# Interface edits in a minibinder against a MarR family repressor

The target was the MarR family 2-MHQ and catechol resistance regulon transcriptional repressor from Bacillota.

Target sequence: MQEDNYILIKMHRINSTIDRKTAHIAAQYGLTLGQFGVLEALYHAGDLTVGEVKEKILSTDGTIPVVVRNLVKCDLIRQRKDENDGRRHILSLTDKGREVIAKAYPENAVMIEQEMQVWNEEEKQTLVRLFKKFAR

Starting binder sequence: MSIVEEFLEAFKIVKNSPYVKDRDSLRRALILVFRQELNIAGAKYEDEEVKKAVDEILERDPNDYKFVEEEFRKLLR

The two are predicted to dock like this:
């Protein structure tokens, strides 16, 4: 019981620490944390519906519809109706959006990699296995 | 922007990152950039090929961007 609370609090603190560092990096490229998250999802996965982006992004400083609207306004993403379901909207990177995230993401990826050096490879593999038990 | 241009920009950013503190972290960061950009390009590569390329870049000169580009292009095939 006490270790359950410790685990929960620690997971929250680790996430908060990483989010603060990501937000700092994103700000150097003119992005909020939420904007960075949407651009990153599109950068890695290609075009996604709004629902798919929402599912991939767990940390944001605003609601996804607001973040998406502001990204469209800044010409960093574009939005179109899904030809197979007109109620769904598909998001894609503009050339400008790709140029921004292609610079911001690598710096953030290095930060995360360095933060995770507190664990060796065996420990990371164990953590992944344990986390998968929750996701299922 | 081409995948090679994108890679070179990412390589420079990573090489100069404040989170790169020593040679070991530099090596890991450069491996990460290679993997990331090769995966985006859909390239098929063995992880040992990336490690070898990064080690050769570090042996020679990570500021020799022509050589860095040549190593990346070998893996795009």
């Amino acid at each position: 019981m006490q270790e359950d609370n410790y685990i929960l609090i620690k997971m929250h603190r680790i996430n908060s620490t990483i989010d603060r560092k990501t937000a700092h990096i994103a700000a150097q490229y003119g992005l909020t944390l939420g904007q960075f998250g949407v651009l990153e999802a599109l950068y890695h996965a290609g075009d996604l519906t709004v629902g798919e982006v929402k599912e991939k992004i767990l940390s944001t400083d605003g609601t996804i519809p607001v973040v998406v609207r502001n990204l469209v306004k800044c010409d960093l993403i574009r939005q179109r109706k899904d030809e197979n379901d007109g109620r769904r909207h598909i998001l894609s990177l503009t050339d400008k959006g790709r140029e921004v995230i292609a610079k911001a993401y690598p710096e953030n990826a290095v930060m995360i990699e360095q933060e995770m050096q507190v664990w060796n490879e065996e420990e990371k593999q164990t953590l992944v296995r344990l986390f998968k038990k929750f996701a299922r | 922007m081409s995948i090679v241009e994108e890679f070179l920009e990412a390589f420079k950013i990573v090489k100069n990152s404040p989170y790169v503190k020593d040679r070991d972290s530099l090596r890991r960061a450069l491996i990460l950039v290679f993997r990331q950009e090769l995966n985006i390009a859909g390239a098929k590569y063995e992880d040992e090929e990336v490690k070898k390329a990064v080690d050769e870049i570090l042996e020679r000169d990570p500021n020799d961007y022509k050589f860095v580009e040549e190593e990346f292009r070998k893996l795009l095939r």

All structures and binding outcomes described here were computed, and none was measured experimentally.

## Round 1: Ile13Trp/Tyr19Leu/Lys21Leu

Ile13Trp/Tyr19Leu/Lys21Leu appeared to leave predicted affinity far below that of the starting design. In the binder's first helix, Ile13 had packed against target Lys103 and Glu107. In the following loop, Tyr19 had rested on target Val110 and Met111, while Lys21 grazed target Gln114. The variant could not be placed reliably on the target, and no single edit could be blamed.

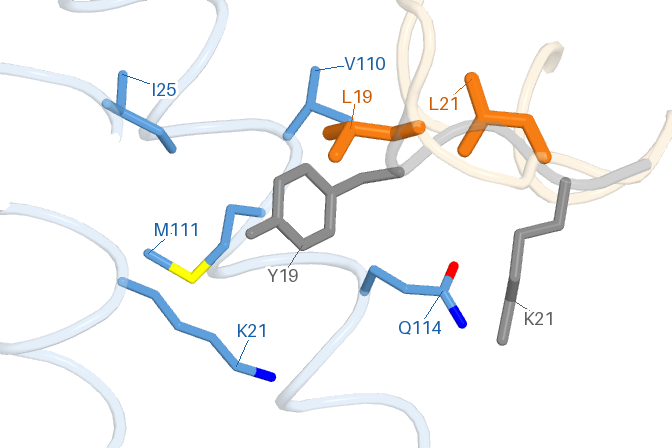
Tyr19Leu and Lys21Leu overlaid on the earlier pose near target Val110, Met111 and Gln114, with old side chains in gray, new ones in orange and target residues in blue. Dashes in these pictures mark polar contacts in a single prediction; the text goes by what most predictions agree on, which may be fewer bonds.

## Round 2: Glu9Tyr/Ser17Asn/Arg28His

The Glu9Tyr/Ser17Asn/Arg28His variant was predicted to bind much worse, and its position was uncertain. Binder Glu9 and Ser17 had only brushed target Lys103 and Val110, respectively. Arg28, in the binder's second helix, had formed a salt bridge with target Glu113, hydrogen-bonded to Gln114 and packed against Gln117. Histidine is shorter and mostly uncharged, a plausible but unisolated cause of the loss.

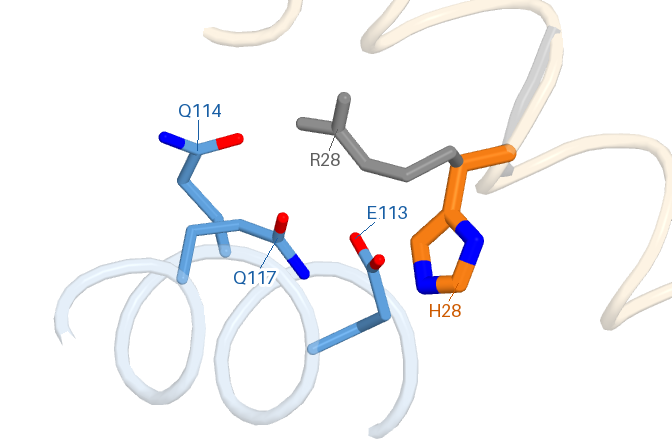
Arg28His overlaid on the earlier pose beside target Glu113, Gln114 and Gln117.

## Round 3: Ile13Arg/Val20Tyr/Arg28Asn

Carrying Ile13Arg/Val20Tyr/Arg28Asn, the design was expected to be a far weaker binder than the running best. No dependable complex emerged. The edits put a charge at the binder's hydrophobic position 13, enlarged a loop residue that had scarcely reached target Val110, and removed the charge paired with target Glu113. Any of these could have contributed.

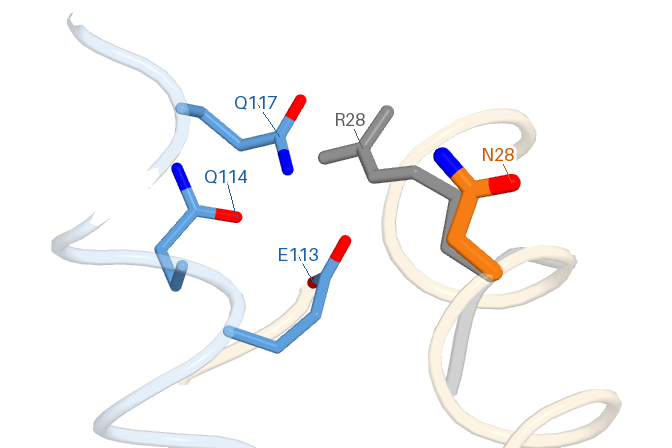
Arg28Asn overlaid on the earlier pose beside target Glu113, Gln114 and Gln117.

## Round 4: Ile13Gln

With Ile13Gln, the modelled interaction was severely undermined, and this edit alone left the binding orientation unresolved. Although target Lys103 and Glu107 end in charged groups, their hydrocarbon stems can support nonpolar packing. The isoleucine had probably used that surface, to which a polar glutamine would be less suited.

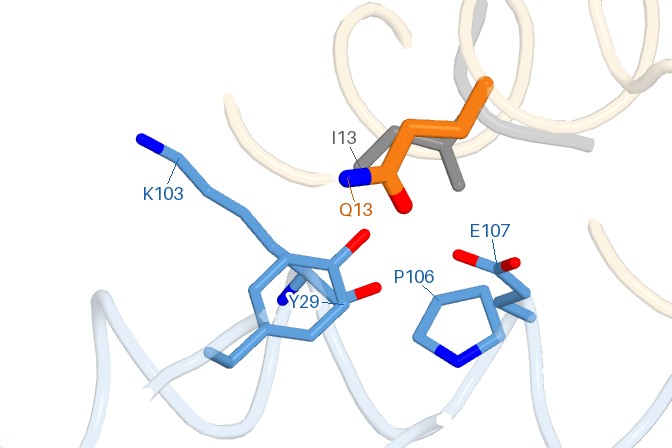
Ile13Gln overlaid on the earlier pose among target Tyr29, Lys103, Pro106 and Glu107.

## Round 5: Ala10Arg/Ser17Phe/Leu32Phe

When Ala10Arg/Ser17Phe/Leu32Phe was assessed, it was predicted to bind far less strongly than the running best. Binder Ala10 had sat against target Pro106, Ser17 at the edge of target Val110, and Leu32 against target Ala109 and Glu113. Every replacement was larger, so crowding was possible, but there was no trustworthy structure in which to check it.

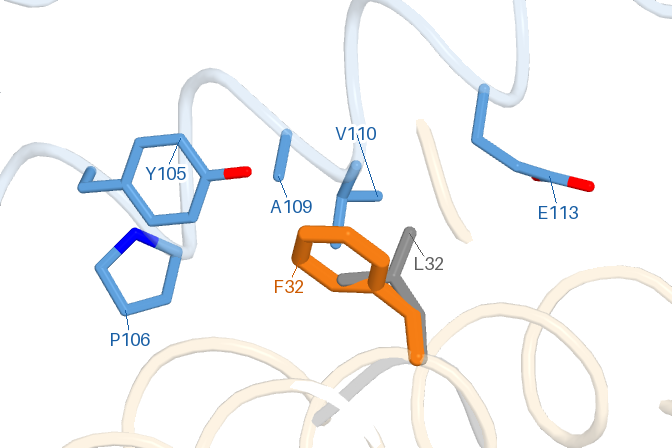
Leu32Phe overlaid on the earlier pose near target Pro106, Ala109, Val110 and Glu113.

## Round 6: Glu9Ala/Ile13Val/Ile40Leu

Glu9Ala/Ile13Val/Ile40Leu appeared to raise predicted affinity. Binder Ala9 remained marginal to target Lys103, and the smaller Val13 preserved the packing on target Lys103 and Glu107. In the second helix, Leu40 kept the contact with target Tyr43 and also reached His44, while binder Arg28 gained a hydrogen bond to target Gln117. The benefit could not be assigned to one edit, and all three were carried forward as the running best.

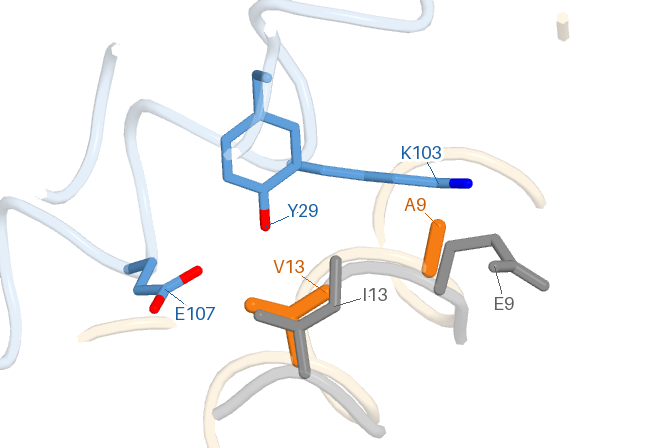
Ile13Val and Glu9Ala near target Tyr29, Lys103 and Glu107.

## Round 7: Glu37Lys

The Glu37Lys variant was predicted to bind the target better. In the running best, Glu37 on the binder's second helix had made only glancing contact with target Tyr43. Lysine hydrogen-bonded to that tyrosine and to the backbone of target Ala102, probably because its long chain brought a donor within reach of the carbonyl.

Binder Gln36 also gained packing on target Pro106, whereas Arg28 lost its hydrogen bond to target Gln117 and Leu40 its contact with target His44. Lys37 was retained.

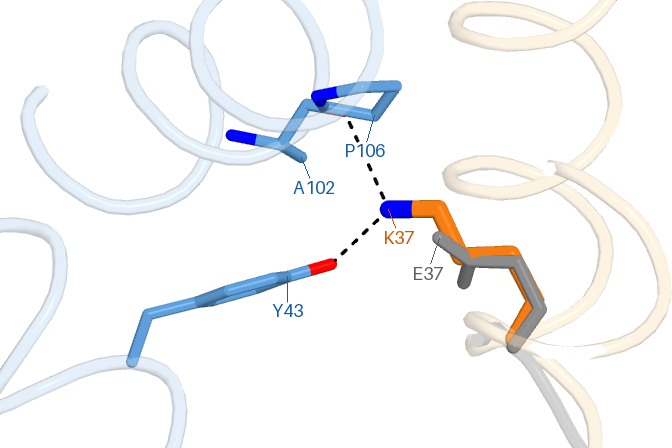
Glu37Lys beside target Tyr43, Ala102 and Pro106.

## Round 8: Glu6Met

Carrying Glu6Met, the design was expected to be a much weaker binder than the running best. Glu6, in the binder's first helix, had formed a salt bridge with target Arg98 and a hydrogen bond to Tyr43. Methionine still packed on target Arg98 and Ala102 but made neither polar interaction, suggesting that its packing could not replace the carboxylate.

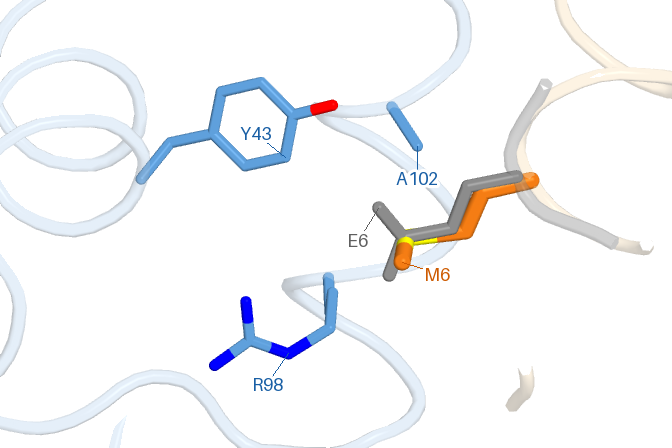
Glu6Met beside target Tyr43, Arg98 and Ala102.

## Round 9: Leu32Tyr

With Leu32Tyr, the computed interaction was undermined. Packing at this second-helix position shifted from target Ala109 and Glu113 to Pro106 and Ala109. Binder Gln36 gained a hydrogen bond to target His44 but left Pro106, and binder Arg28 lost its contacts with target Gln114 and Gln117. The bulky ring seemed to have displaced its neighbors.

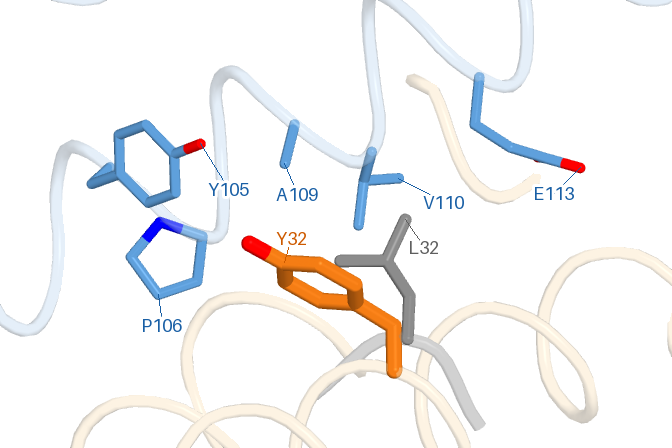
Leu32Tyr near target Pro106, Ala109 and Glu113.

## Round 10: Glu6Arg

On assessment, Glu6Arg was predicted to bind far less strongly than the running best, with no well-defined placement on the target. The edit removed the binder carboxylate that had engaged target Tyr43 and Arg98. It also put a positive charge near that arginine, which probably turned attraction into repulsion.

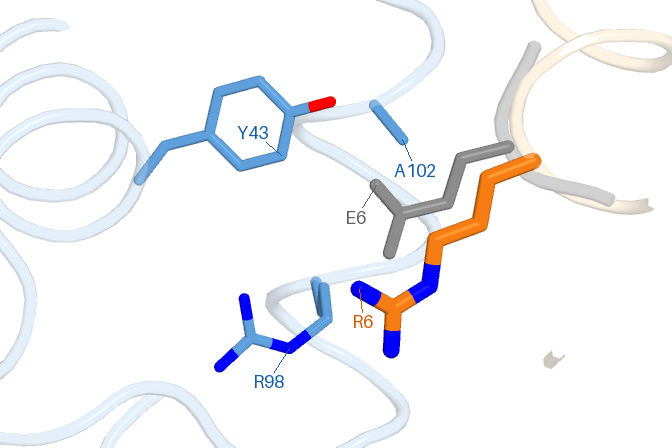
Glu6Arg beside target Tyr43, Arg98 and Ala102.

## Round 11: Gln36Ile

Gln36Ile appeared to leave predicted affinity higher. Like the glutamine, this second-helix isoleucine packed on target Tyr105 and Pro106, but its nonpolar side chain was presumably a better match for their rings. Binder Leu32 gained contact with target Val110, and Leu40 recovered target His44. Ile36 joined the running best.

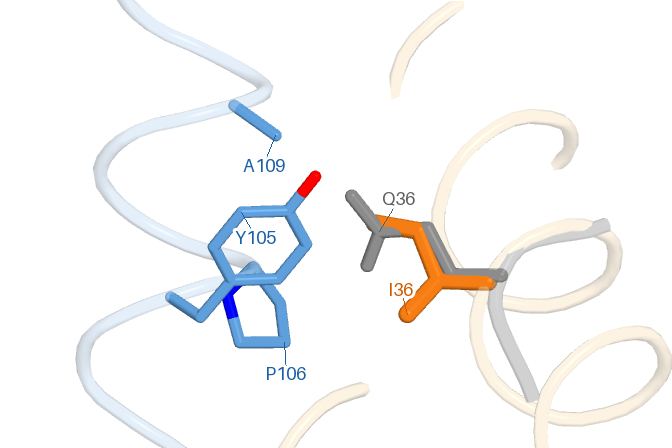
Gln36Ile against target Tyr105, Pro106 and Ala109.

## Round 12: Ser17Asp

The Ser17Asp variant was predicted to bind much worse and could not be positioned with confidence. The binder's loop serine had made so little contact with target Val110 that lost packing did not explain the result. A negative charge near the valine, or a change in loop shape, may have been responsible.

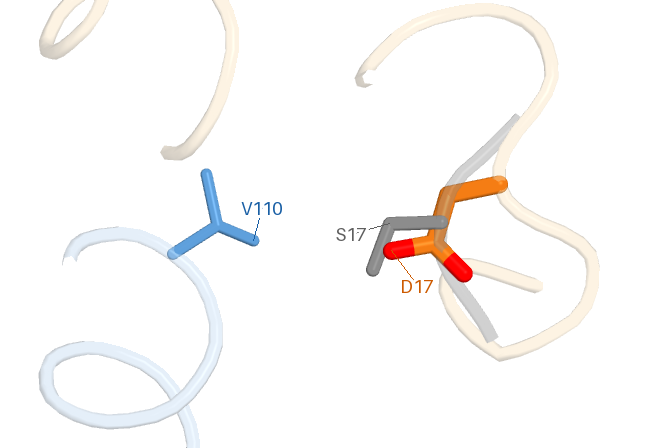
Ser17Asp overlaid on the earlier pose near target Val110.

## Round 13: Ala9Tyr/Tyr19Val/Arg28Asn

Carrying Ala9Tyr/Tyr19Val/Arg28Asn, the design was expected to be a far weaker binder, and its binding mode was uncertain. By this stage, binder Ala9 had been packing on target Lys103, and Tyr19 on target Met111 and Gln114. Valine offered less reach from the loop, and asparagine could not supply the salt bridge to target Glu113. The individual effects were not separable.

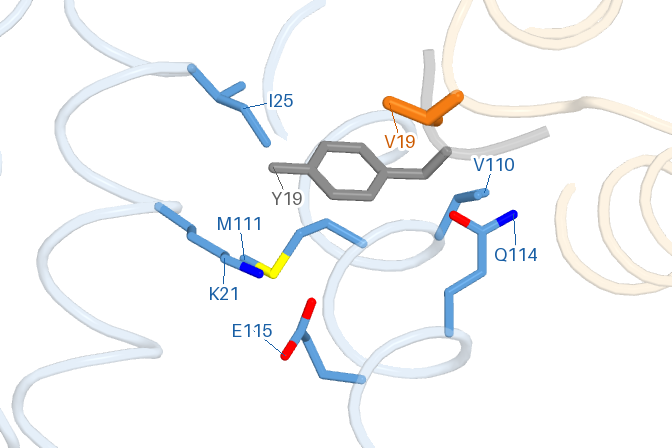
Tyr19Val near target Ile25, Val110, Met111 and Gln114.

## Round 14: Glu6Arg

With Glu6Arg, now made in the binder containing Ile36, the modelled interaction was weakened. The loss was less severe than in round 10, and the contacts could be read. Arginine packed on target Arg98 without the salt bridge and no longer engaged target Tyr43 or Ala102. Binder Ala9 and Leu40 also lost target Lys103 and His44, respectively. This was again consistent with a charge mismatch.

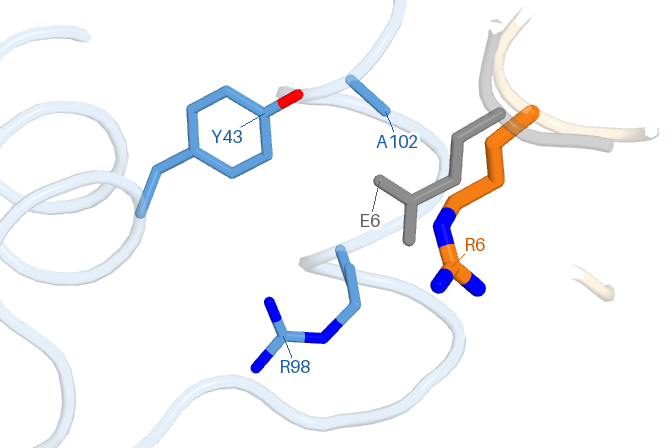
Glu6Arg near target Tyr43, Arg98 and Ala102.

## Round 15: Ala29Met

When Ala29Met was assessed, it was predicted to bind far less strongly than the running best. The second-helix alanine had packed on target Val110, and methionine kept that contact while adding target Gln114. The contacts alone did not account for the decline, although a long side chain may have fitted poorly where a methyl group had sufficed.

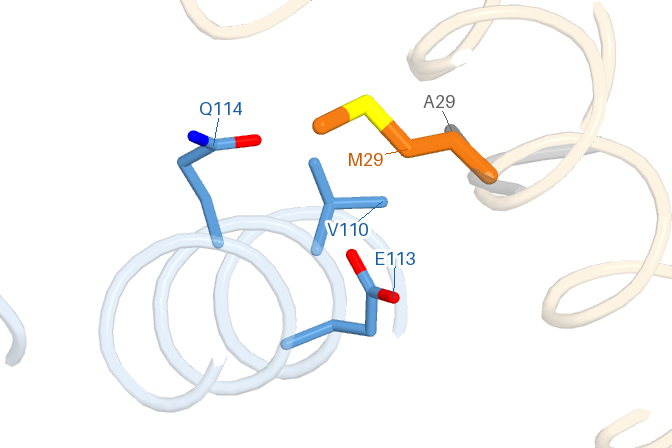
Ala29Met near target Val110, Glu113 and Gln114.

## Round 16: Lys37Tyr

Lys37Tyr appeared to lower predicted affinity sharply. Tyrosine preserved the hydrogen bonds to target Tyr43 and the Ala102 backbone, and added packing on Tyr43 and Pro106. However, binder Ile36 lost target Pro106, and Ala9 lost target Lys103. The ring may have disturbed the surrounding fit in this context, but the size of the loss was not evident from the contacts.

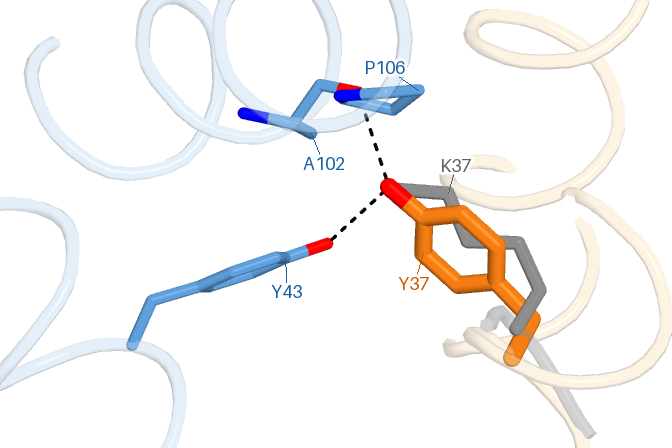
Lys37Tyr beside target Tyr43, Ala102 and Pro106.

## Round 17: Ala9Glu

The Ala9Glu variant was predicted to bind about as well as the running best, which kept its alanine. The restored glutamate packed on target Lys103, as alanine had, without forming a salt bridge. This suggested that the position tolerated either residue and that Glu9Ala had contributed little in round 6.

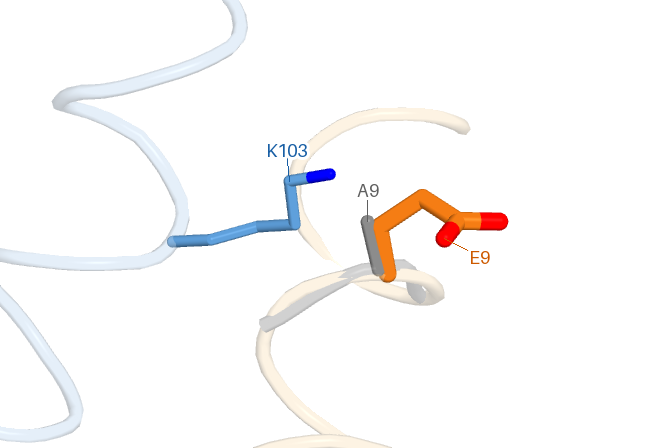
Ala9Glu beside target Lys103.

## Round 18: Glu6Tyr/Ser17Thr/Lys37Phe

Carrying Glu6Tyr/Ser17Thr/Lys37Phe, the design was expected to bind much like the running best, and it was not adopted. Binder Tyr6 gave up the salt bridge and hydrogen bond but packed on target Arg98, Glu99 and Ala102. Phe37 exchanged the lysine's hydrogen bonds for packing on target Pro106, and Thr17 packed on and hydrogen-bonded to target Glu107.

Binder Tyr19 moved from target Gln114 to Ile25, and Leu40 lost target His44. The new contacts may have offset the losses, so neither Glu6 nor Lys37 seemed indispensable when other positions changed too.

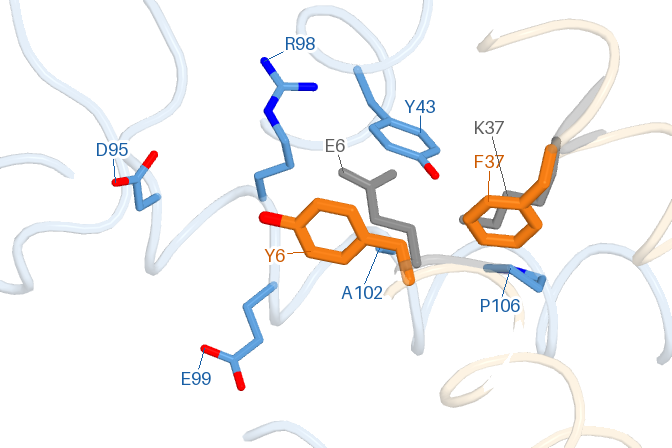
Glu6Tyr and Lys37Phe near target Tyr43, Arg98, Glu99, Ala102 and Pro106.

## Round 19: Arg28Gln

With Arg28Gln, the predicted interaction was undermined. Glutamine kept the hydrogen bond to target Gln114 but lost the salt bridge to Glu113 and the packing on Glu113 and Gln117. Binder Tyr19 also lost contact with target Gln114. Arginine's charge and length both appeared useful, in keeping with the earlier combinations that placed histidine or asparagine here.

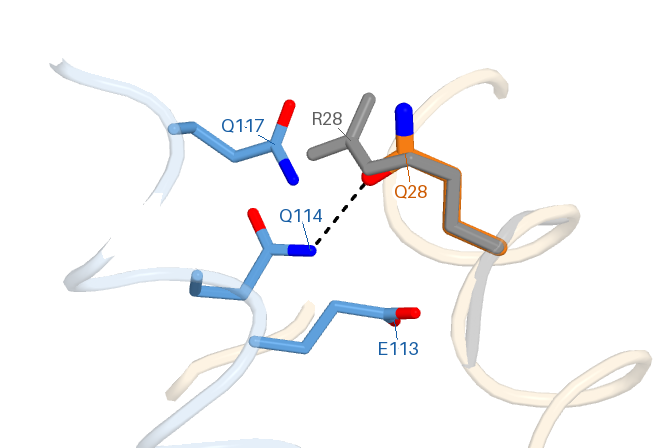
Arg28Gln beside target Glu113, Gln114 and Gln117.

## The overall best design

The best design was the round 11 binder, carrying Glu9Ala/Ile13Val/Gln36Ile/Glu37Lys/Ile40Leu. It was predicted to bind far better than the starting design, and its interface was modelled with confidence.

Final binder sequence: MSIVEEFLAAFKVVKNSPYVKDRDSLRRALILVFRIKLNLAGAKYEDEEVKKAVDEILERDPNDYKFVEEEFRKLLR

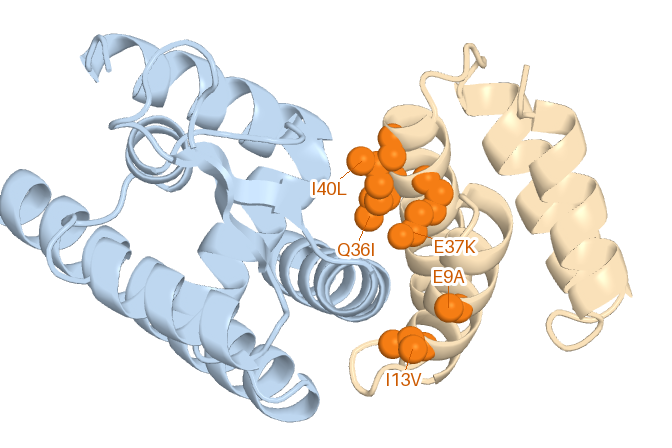
The whole final complex, with the target in pale blue, the binder in pale orange and side chains that differ from the start as orange spheres.

## What the target wants from a binder

The predictions favored a compact nonpolar center over the target helix running from Tyr105 to Val110. The binder supplied it with small Ala10 and Ala29 and aliphatic Val14, Leu32 and Ile36. Around this center, a branched hydrophobic residue at binder position 13 suited target Lys103 and Glu107, Leu40 covered target Tyr43 and His44, and Tyr19 lay against target Met111 and Gln114.

At the edges, the predictions favored complementary polar groups: binder Glu6 for target Arg98 and Tyr43, binder Lys37 for target Tyr43 and the Ala102 backbone, and binder Arg28 for target Glu113 and Gln114. Binder position 9 accepted alanine or glutamate.

They disfavored added bulk at binder positions 29 and 32, glutamine at 13, aspartate at 17, and a shorter, neutral residue at 28. Methionine or arginine at 6 and tyrosine at 37 were also unfavorable as single edits. Aromatic residues at 6 and 37 broke even only when combined with each other and Thr17, and extra contacts alone did not reliably improve predicted binding.